The surface covered by this binder lay mainly along a helical stretch of an antibiotic biosynthesis monooxygenase from a Rhodospirillales bacterium, and extended onto a neighbouring strand. The binder was a 122-residue nanobody. Nothing was tested at the bench, and all structures and binding effects described here were computed.

Target sequence: MAKFVVVVLFKAKPGHLEEIRSLMMANAEISVAEEENCYQFDVVRRQDDENAFIFYETYKDLASFEYHLTTDHSIAFNAKLKEMGDKTERIPMRCEMISG

Starting nanobody: EVQLQASGGGFVQPGGSLRLSCAASGATSNAVMMGWFRQAPGKEREFVSAISTSGDDTHYYADSVKGRFTISRDNSKNTVYLQMNSLRAEDTATYYCAWLFRLPGDEYEWYWGQGTQVTVSS

Predicted structure:
């Protein structure tokens, strides 16, 4: 069964990770805990760059992901990213699950 | 570019009703969610209600307002409404309308209107 998947490449400039770390982790943890249709939100750190992360997020459908964008935890994270400007980089990719 | 005009706030007694309106001007074809947030003094902004732009227009409500508030829209006027019934003192807040737009590059952005004050007091 196809599920809606978002993969995000995320990187903070050296020295700026701590400004966003708690909001980054809260967004992941609260999304799974409180959103009925957010099934998975994994945050992994690259082994070759302590400031580079990948988010692997799965949702029931596109509407469930767009609902996620209305939540306090996602808005807080994204508002902080906007405030930080070029101190962070983010490349979201919307995907279709083709396995499992 | 997109501008949101919120109106309809005011003073009301507990148990009363108010209807908020949020009219959008500019290019709105990429809007995917339209809704309301609120912020009480000394508290963080919180989600109140939103309507998605699906074929079925899915409606969302925070638990604290379910059964009392109703969101609706009029696409011909690019306007979203929030009917607030059975108002309580804890509903006192500045209410902000906000529209979520889908942008190129798999990005999204919230556009925020000016707040309108709702005060529920004896």
């Amino acid at each position: 069964m196809a599920k809606f998947v978002v993969v995000v490449l995320f990187k903070a400039k050296p020295g700026h990770l701590e400004e966003i770390r708690s909001l980054m982790m809260a967004n992941a943890e609260i999304s799974v805990a409180e959103e009925e249709n957010c099934y998975q939100f994994d945050v992994v750190r690259r082994q070759d760059d302590e400031n580079a992360f990948i988010f692997y997020e799965t949702y029931k459908d596109l509407a469930s992901f767009e609902y996620h964008l209305t939540t306090d935890h996602s808005i807080a994270f994204n508002a902080k990213l906007k405030e930080m400007g070029d101190k962070t980089e983010r490349i979201p990719m919307r995907c279709e699950m083709i396995s499992g | 570019e997109v501008q949101l005009q919120a109106s309809g706030g005011g003073f009301v007694q507990p148990g009363g009703s108010l209807r908020l309106s949020c009219a959008a001007s500019g290019a709105t074809s990429n809007a995917v969610m339209m809704g309301w947030f609120r912020q009480a003094p000394g508290k963080e902004r919180e989600f109140v209600s939103a309507i998605s732009t699906s074929g079925d227009d899915t409606h969302y409500y925070a638990d604290s307002v379910k059964g009392r508030f109703t969101i609706s829209r009029d696409n011909s006027k690019n306007t979203v409404y929030l009917q607030m019934n059975s108002l309580r003192a804890e509903d006192t807040a500045t209410y902000y309308c906000a529209w979520l737009f889908r942008l190129p590059g798999d990005e999204y952005e919230w556009y925020w209107g000016q707040g309108t004050q709702v005060t529920v007091s004896s």

Residues are numbered sequentially along each chain, not by an antibody scheme. The target's helical face mixed nonpolar F65, Y67, L69 and I75 with polar E66, T70 and D72, while the strand presented P92 and R94.

From the nanobody's CDR3, L100, Y108 and W110 gathered around target L69, and D106, E107 and E109 formed salt bridges with target R94, R90 and K82, respectively. V32 and M33 of CDR1 rested on target E66 and T70, and framework residues F37, F47 and Y60 covered more of the helical face. Each round mutated the current lead, the best design up to that point, and was judged against it.

## Round 1: R102Y/Y108I

Predicted affinity for the R102Y/Y108I variant went down. In CDR3, tyrosine 102 replaced a repulsion from target R94 with packing and a hydrogen bond. Isoleucine 108, however, touched only target L69, whereas tyrosine had also covered F65 and E66 and hydrogen-bonded to the latter. Binder D106 also lost its hydrogen bond to the target backbone. The losses may have outweighed the gains, although the two mutations could not be separated.

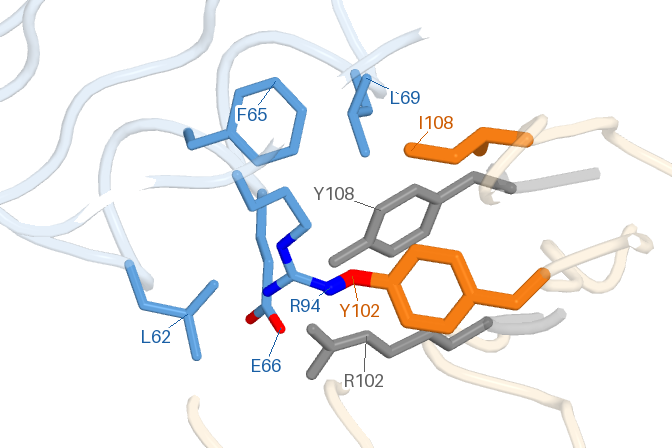
R102Y/Y108I near target F65, E66, L69 and R94, with old side chains in gray, new ones in orange and target residues in blue. The close-ups each come from a single predicted structure, whose polar contacts are dashed; only those that persist from model to model count as bonds in the text.

## Round 2: M33A

Variant M33A behaved in the model as a compromised binder. The CDR1 methionine had packed against target T70, which alanine scarcely reached. Binder Y108 and D106 also lost hydrogen bonds, suggesting that the long side chain helped seat the rest of the interface.

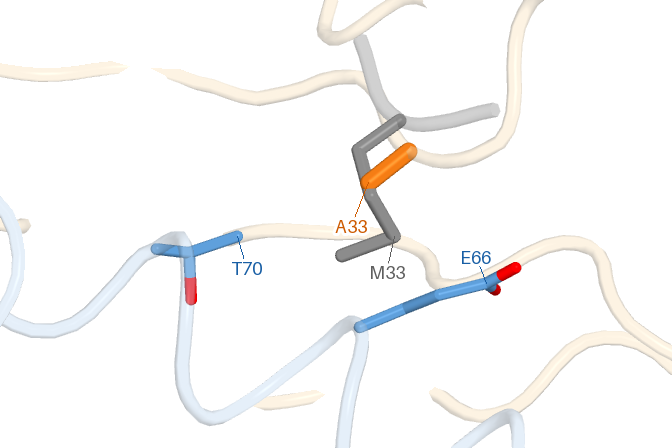
M33A beside target E66 and T70.

## Round 3: R102K/E107D

The R102K/E107D variant was predicted to bind less strongly than the current lead. Lysine left a positive charge next to target R94. Aspartate, one methylene shorter than glutamate, gave up the salt bridge to target R90 and most of the contact with P92. The pair thus preserved a repulsion while removing an attraction, a plausible source of the decline.

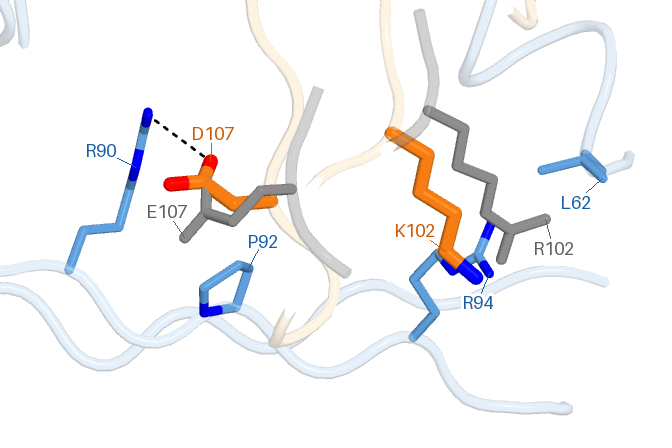
R102K/E107D with target R90, P92 and R94.

## Round 4: L100V

Predicted affinity for the L100V variant fell sharply. The CDR3 leucine had packed against target L69, and with valine the complex could no longer be modelled with confidence. Valine is also hydrophobic, but it is shorter and branches next to the backbone, so reach or shape probably mattered.

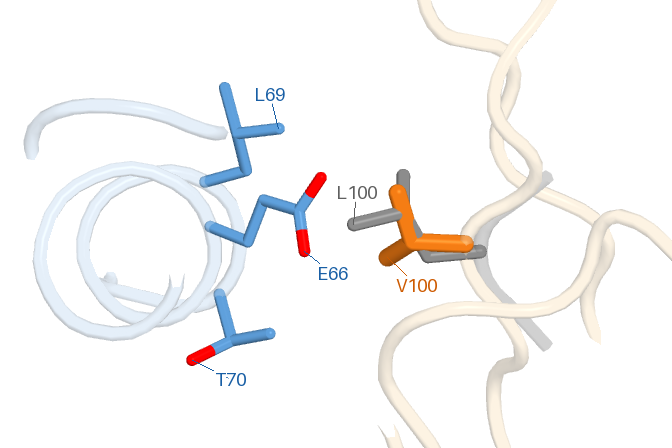
L100V with target E66, L69 and T70.

## Round 5: L100E

Variant L100E behaved as a severely compromised binder in the prediction. No reliable pose emerged. A carboxylate would be a poor partner for target L69, and the nearby acidic E66 may have made it less welcome still.

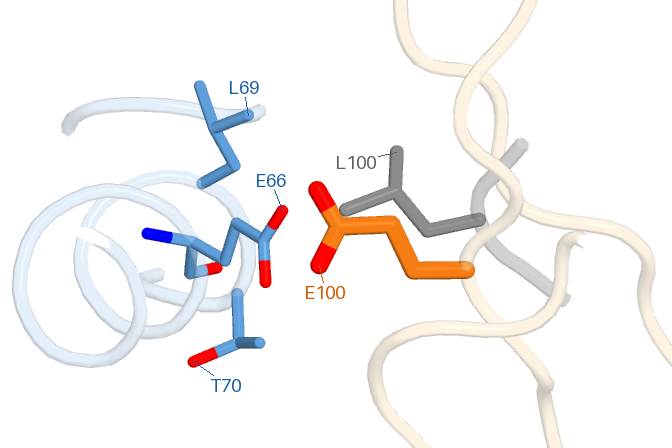
L100E with target E66, L69 and T70.

## Round 6: G105D

The G105D variant was computed to bind about as strongly as the current lead. Glycine and aspartate alike only grazed target P92, consistent with a position at the edge of CDR3's footprint. Binder D106 and W110 shed some contacts without evident cost, and the starting design remained the lead.

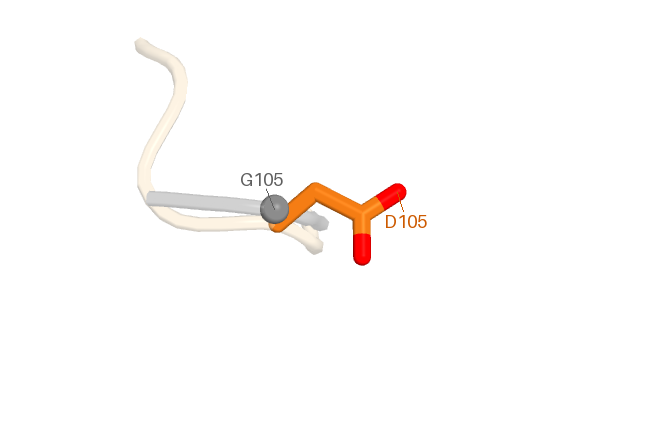
G105D, with no target residue close enough to be drawn.

## Round 7: R102D

Predicted affinity for the R102D variant went up, and it became the current lead. Reversing the charge turned the repulsion from target R94 into a salt bridge, the likeliest source of the gain. Contacts shifted elsewhere too: binder S52 gained a hydrogen bond to target E66 as V32 and Y108 lost their hold on it, and binder D106 reached target M93.

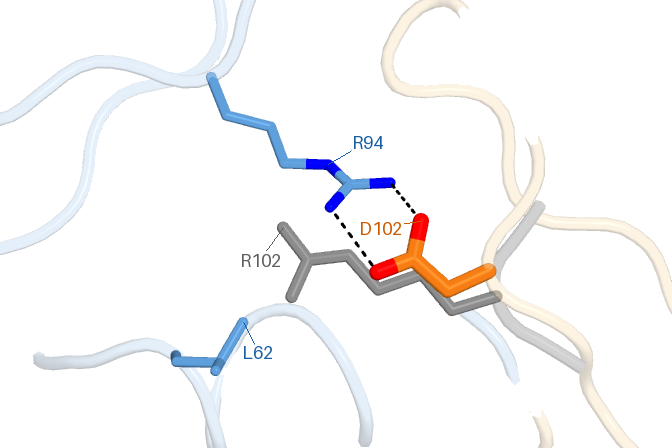
R102D with target L62 and R94.

## Round 8: G105D

Variant G105D, now made alongside D102, behaved in the model as a binder equivalent to the current lead. Position 105 again did little more than brush target P92. A new contact between binder F37 and target T70 brought no clear benefit, and glycine was kept.

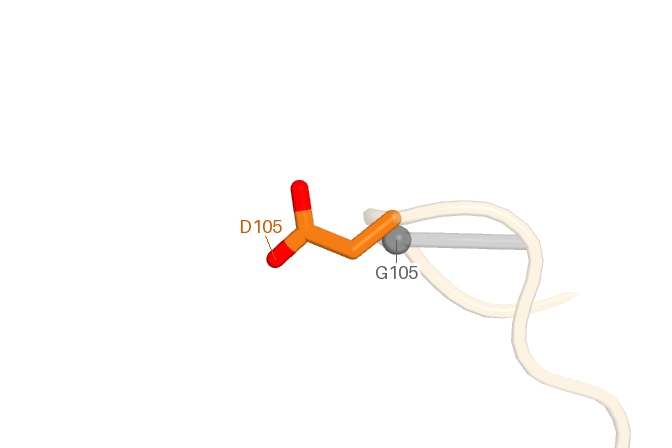
G105D on the R102D design, with no target residue within drawing range.

## Round 9: L100H

The L100H variant was predicted to bind far less strongly than the current lead. Leucine's packing on target L69 gave way to a complex with no dependable orientation. Histidine has bulk but is flat and polar. Together with valine and glutamate, it suggested that this site required both leucine's shape and its nonpolar character.

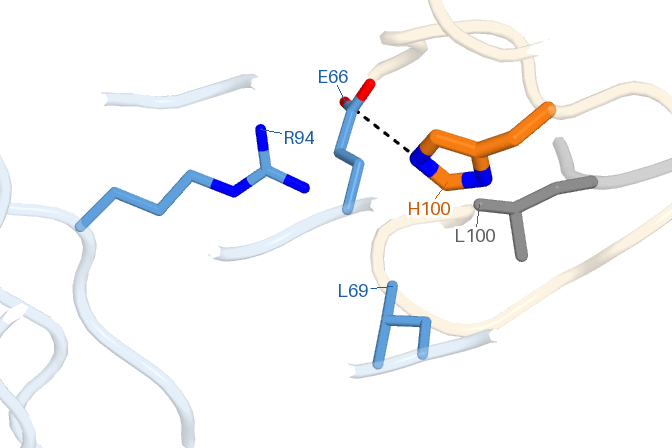
L100H with target E66, L69 and R94.

## Round 10: Y108H/W110F

Predicted affinity for the Y108H/W110F variant dropped. Histidine kept tyrosine's packing on target F65, L69 and R94 and added a hydrogen bond to R94. Phenylalanine, also in CDR3, still covered target L69 and T70 and reached I75, but lacked tryptophan's hydrogen bond to the L69 backbone. With further packing gained elsewhere, the contacts did not readily explain the decline.

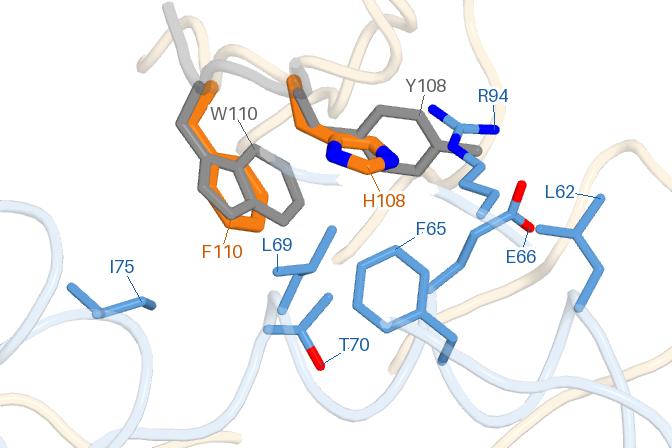
Y108H/W110F with target F65, L69, T70, I75 and R94.

## Round 11: W110L

Variant W110L behaved as an improved binder in the prediction and became the current lead, carrying D102 with it. Leucine abandoned tryptophan's contacts with target L69 and T70, backbone hydrogen bond included, and settled on I75. Binder V32, M33 and F37 gained packing on target E66, Y67 and T70, respectively, while S52 and Y60 lost hydrogen bonds. The smaller aliphatic side chain may have let the nanobody sit more comfortably along the helical face.

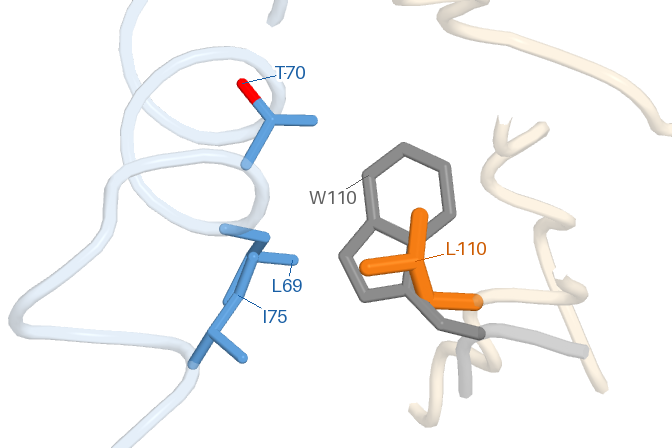
W110L with target L69, T70 and I75.

## Round 12: L100T/L103I

The L100T/L103I variant was expected to bind much less strongly than the current lead. It yielded no trustworthy pose. Binder L100 had packed on target E66 and L69, whereas its CDR3 neighbour L103 had only skimmed R94. Earlier substitutions made the short, polar threonine the more likely cause, though an effect of isoleucine could not be excluded.

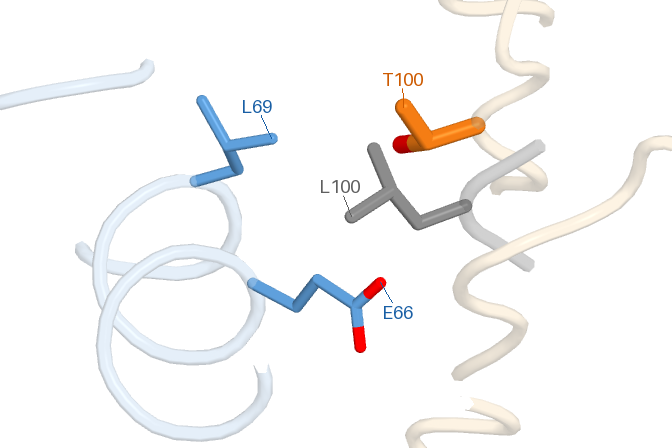
The L100T mutation with target E66 and L69.

## Round 13: S54G/E107V

Predicted affinity for the S54G/E107V variant fell steeply. Glycine removed the CDR2 hydroxyl that had hydrogen-bonded to target E66. Valine forfeited the salt bridge to target R90 and the packing on P92, and binder D106 also loosened its hold on the strand. Both parts of the site lost polar contacts, so neither mutation could be singled out.

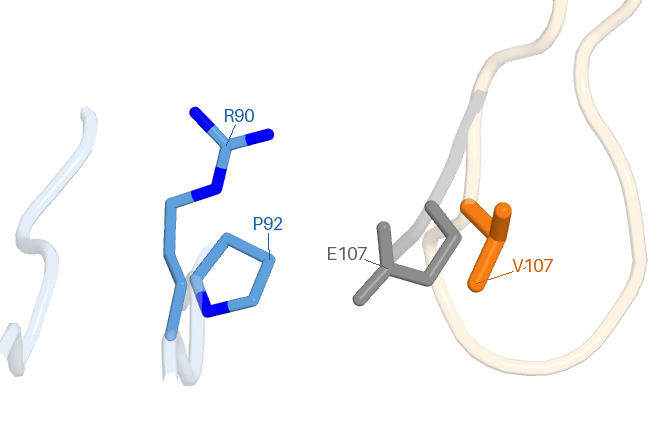
The E107V mutation with target R90 and P92.

## Round 14: S52V

Variant S52V was modelled as a badly compromised binder. No convincing pose was found, although the CDR2 serine had made only glancing contact with target A63. That contact did not account for so large an effect. A branched side chain may have crowded the interface or disturbed the loop.

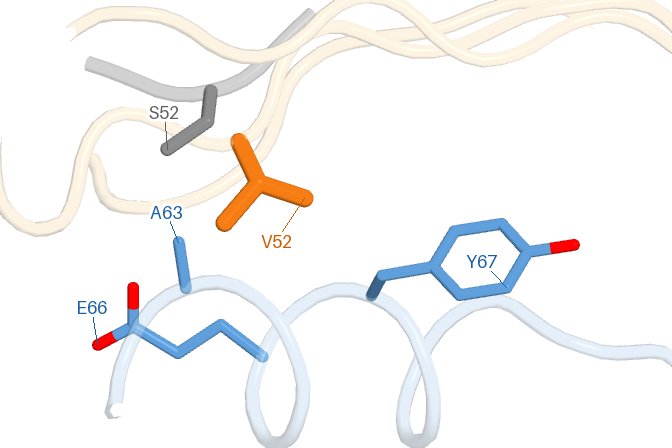
S52V laid onto the earlier design's pose, with target A63, E66 and Y67.

## Round 15: Y108I

The Y108I variant was predicted to bind far more weakly than the current lead. In that lead, tyrosine packed on target F65, E66, L69 and R94 and hydrogen-bonded to both charged residues. Isoleucine offered neither a ring nor a polar tip, and its placement on the target became uncertain. The same mutation had retained a pose in round 1, where Y102 and W110 may have cushioned it.

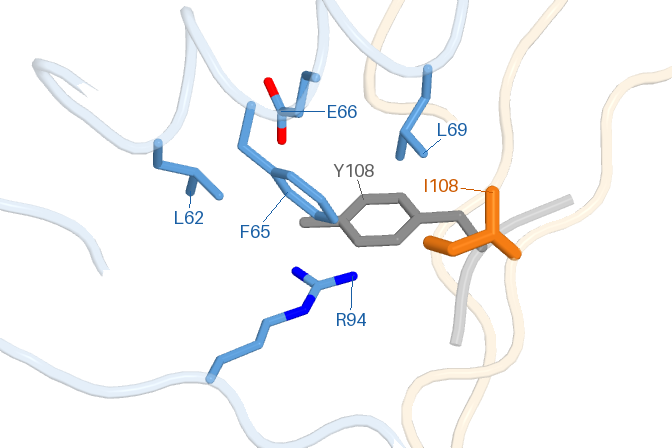
Y108I with target F65, E66, L69 and R94.

## Round 16: D102R/D106A

Predicted affinity for the D102R/D106A variant rose, making it the current lead. Aspartate 102 had paired with target R94 but had also come close to the like-charged E66. Arginine reversed the arrangement, bridging to E66 while lying near R94. Alanine 106 kept only packing on target R94, losing the salt bridge, the backbone hydrogen bond and the contacts with P92 and M93. Binder E107 let go of target R90 and P92, while L100 gained T70.

Grip on the strand was apparently traded for a better fit to the helix, though neither mutation could be credited alone. Set beside round 7, the result suggested that the preferred charge at position 102 depended on the surrounding binder residues.

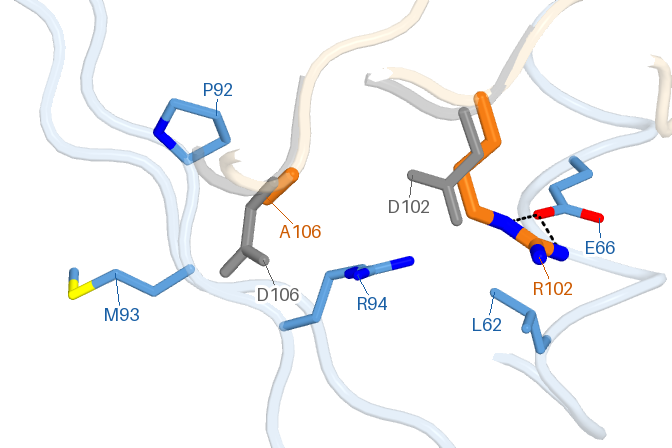
D102R/D106A with target E66, P92, M93 and R94.

## Round 17: Y108V

Variant Y108V behaved in the model as a greatly weakened binder. It lacked a well-defined pose. Valine was probably too short to span target F65, E66 and L69 as tyrosine had, and it could not replace the hydrogen bonds to E66 and R94.

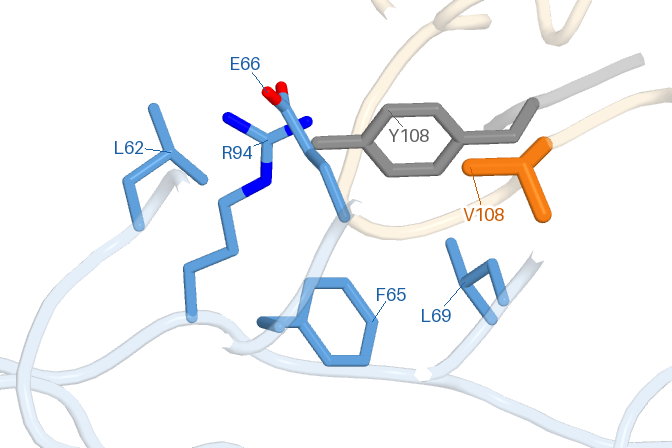
Y108V with target F65, E66, L69 and R94.

## Round 18: Y108F

The Y108F variant was computed to bind far less strongly than the current lead. Only the hydroxyl was removed, yet the pose became unreliable. An aromatic ring was therefore not sufficient in this design, which implied that tyrosine's hydrogen bonding to target E66 and R94 helped to anchor the loop.

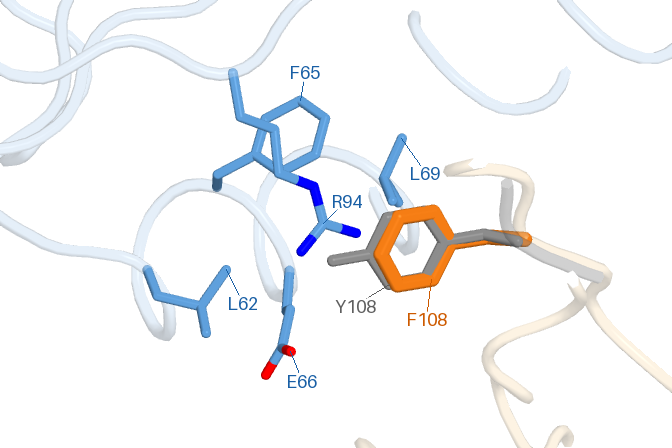
Y108F with target F65, E66, L69 and R94.

## Round 19: V32N/D56W

Predicted affinity for the V32N/D56W variant went down sharply. In CDR1, polar asparagine replaced a valine that packed on target E66. In CDR2, bulky tryptophan replaced an aspartate with no persistent target contact. No credible complex resulted, leaving lost packing and added bulk as equally possible causes.

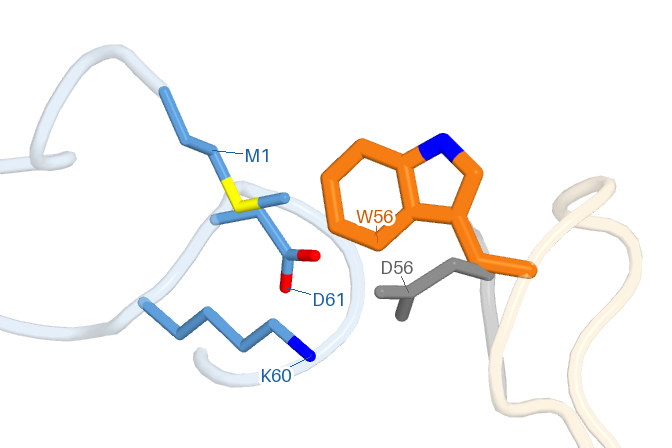
D56W laid onto the earlier design's pose, with target M1, K60 and D61.

## What the predictions favored

The best design came from round 16. It was predicted to bind far better than the starting nanobody, with an interface modelled at moderate confidence. Because position 102 had returned to arginine, it differed from the start only by D106A/W110L.

Final nanobody: EVQLQASGGGFVQPGGSLRLSCAASGATSNAVMMGWFRQAPGKEREFVSAISTSGDDTHYYADSVKGRFTISRDNSKNTVYLQMNSLRAEDTATYYCAWLFRLPGAEYELYWGQGTQVTVSS

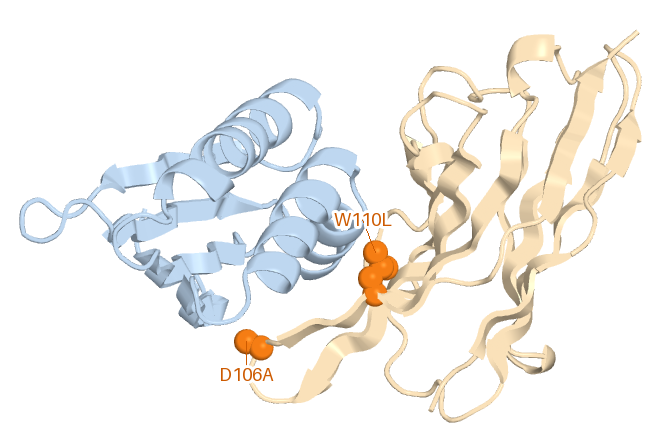
The whole final complex, with the target in pale blue, the binder in pale orange and side chains that differ from the start as orange spheres.

The predictions favored close coverage of the target's helical face. Binder position 100 needed leucine against target E66, L69 and T70, and position 108 needed tyrosine, with its ring on F65 and L69 and its hydroxyl available to E66 and R94. Leucine was preferred to tryptophan at binder position 110, joining framework F37 and W112 on target I75. A long side chain at binder position 33 suited target T70, while framework F47 and Y60 covered Y67.

Charge preferences were conditional. Aspartate at binder position 102 was favored in the starting context, facing target R94, whereas arginine bridging to E66 was favored in combination with A106 and L110. Salt bridges to the strand proved dispensable in that combination, and binder position 105 accepted glycine or aspartate.

The changes to avoid, according to the predictions, were shorter or polar residues at binder position 100, loss of the ring or hydroxyl at 108, truncation at 33, and valine in place of the small serine at 52.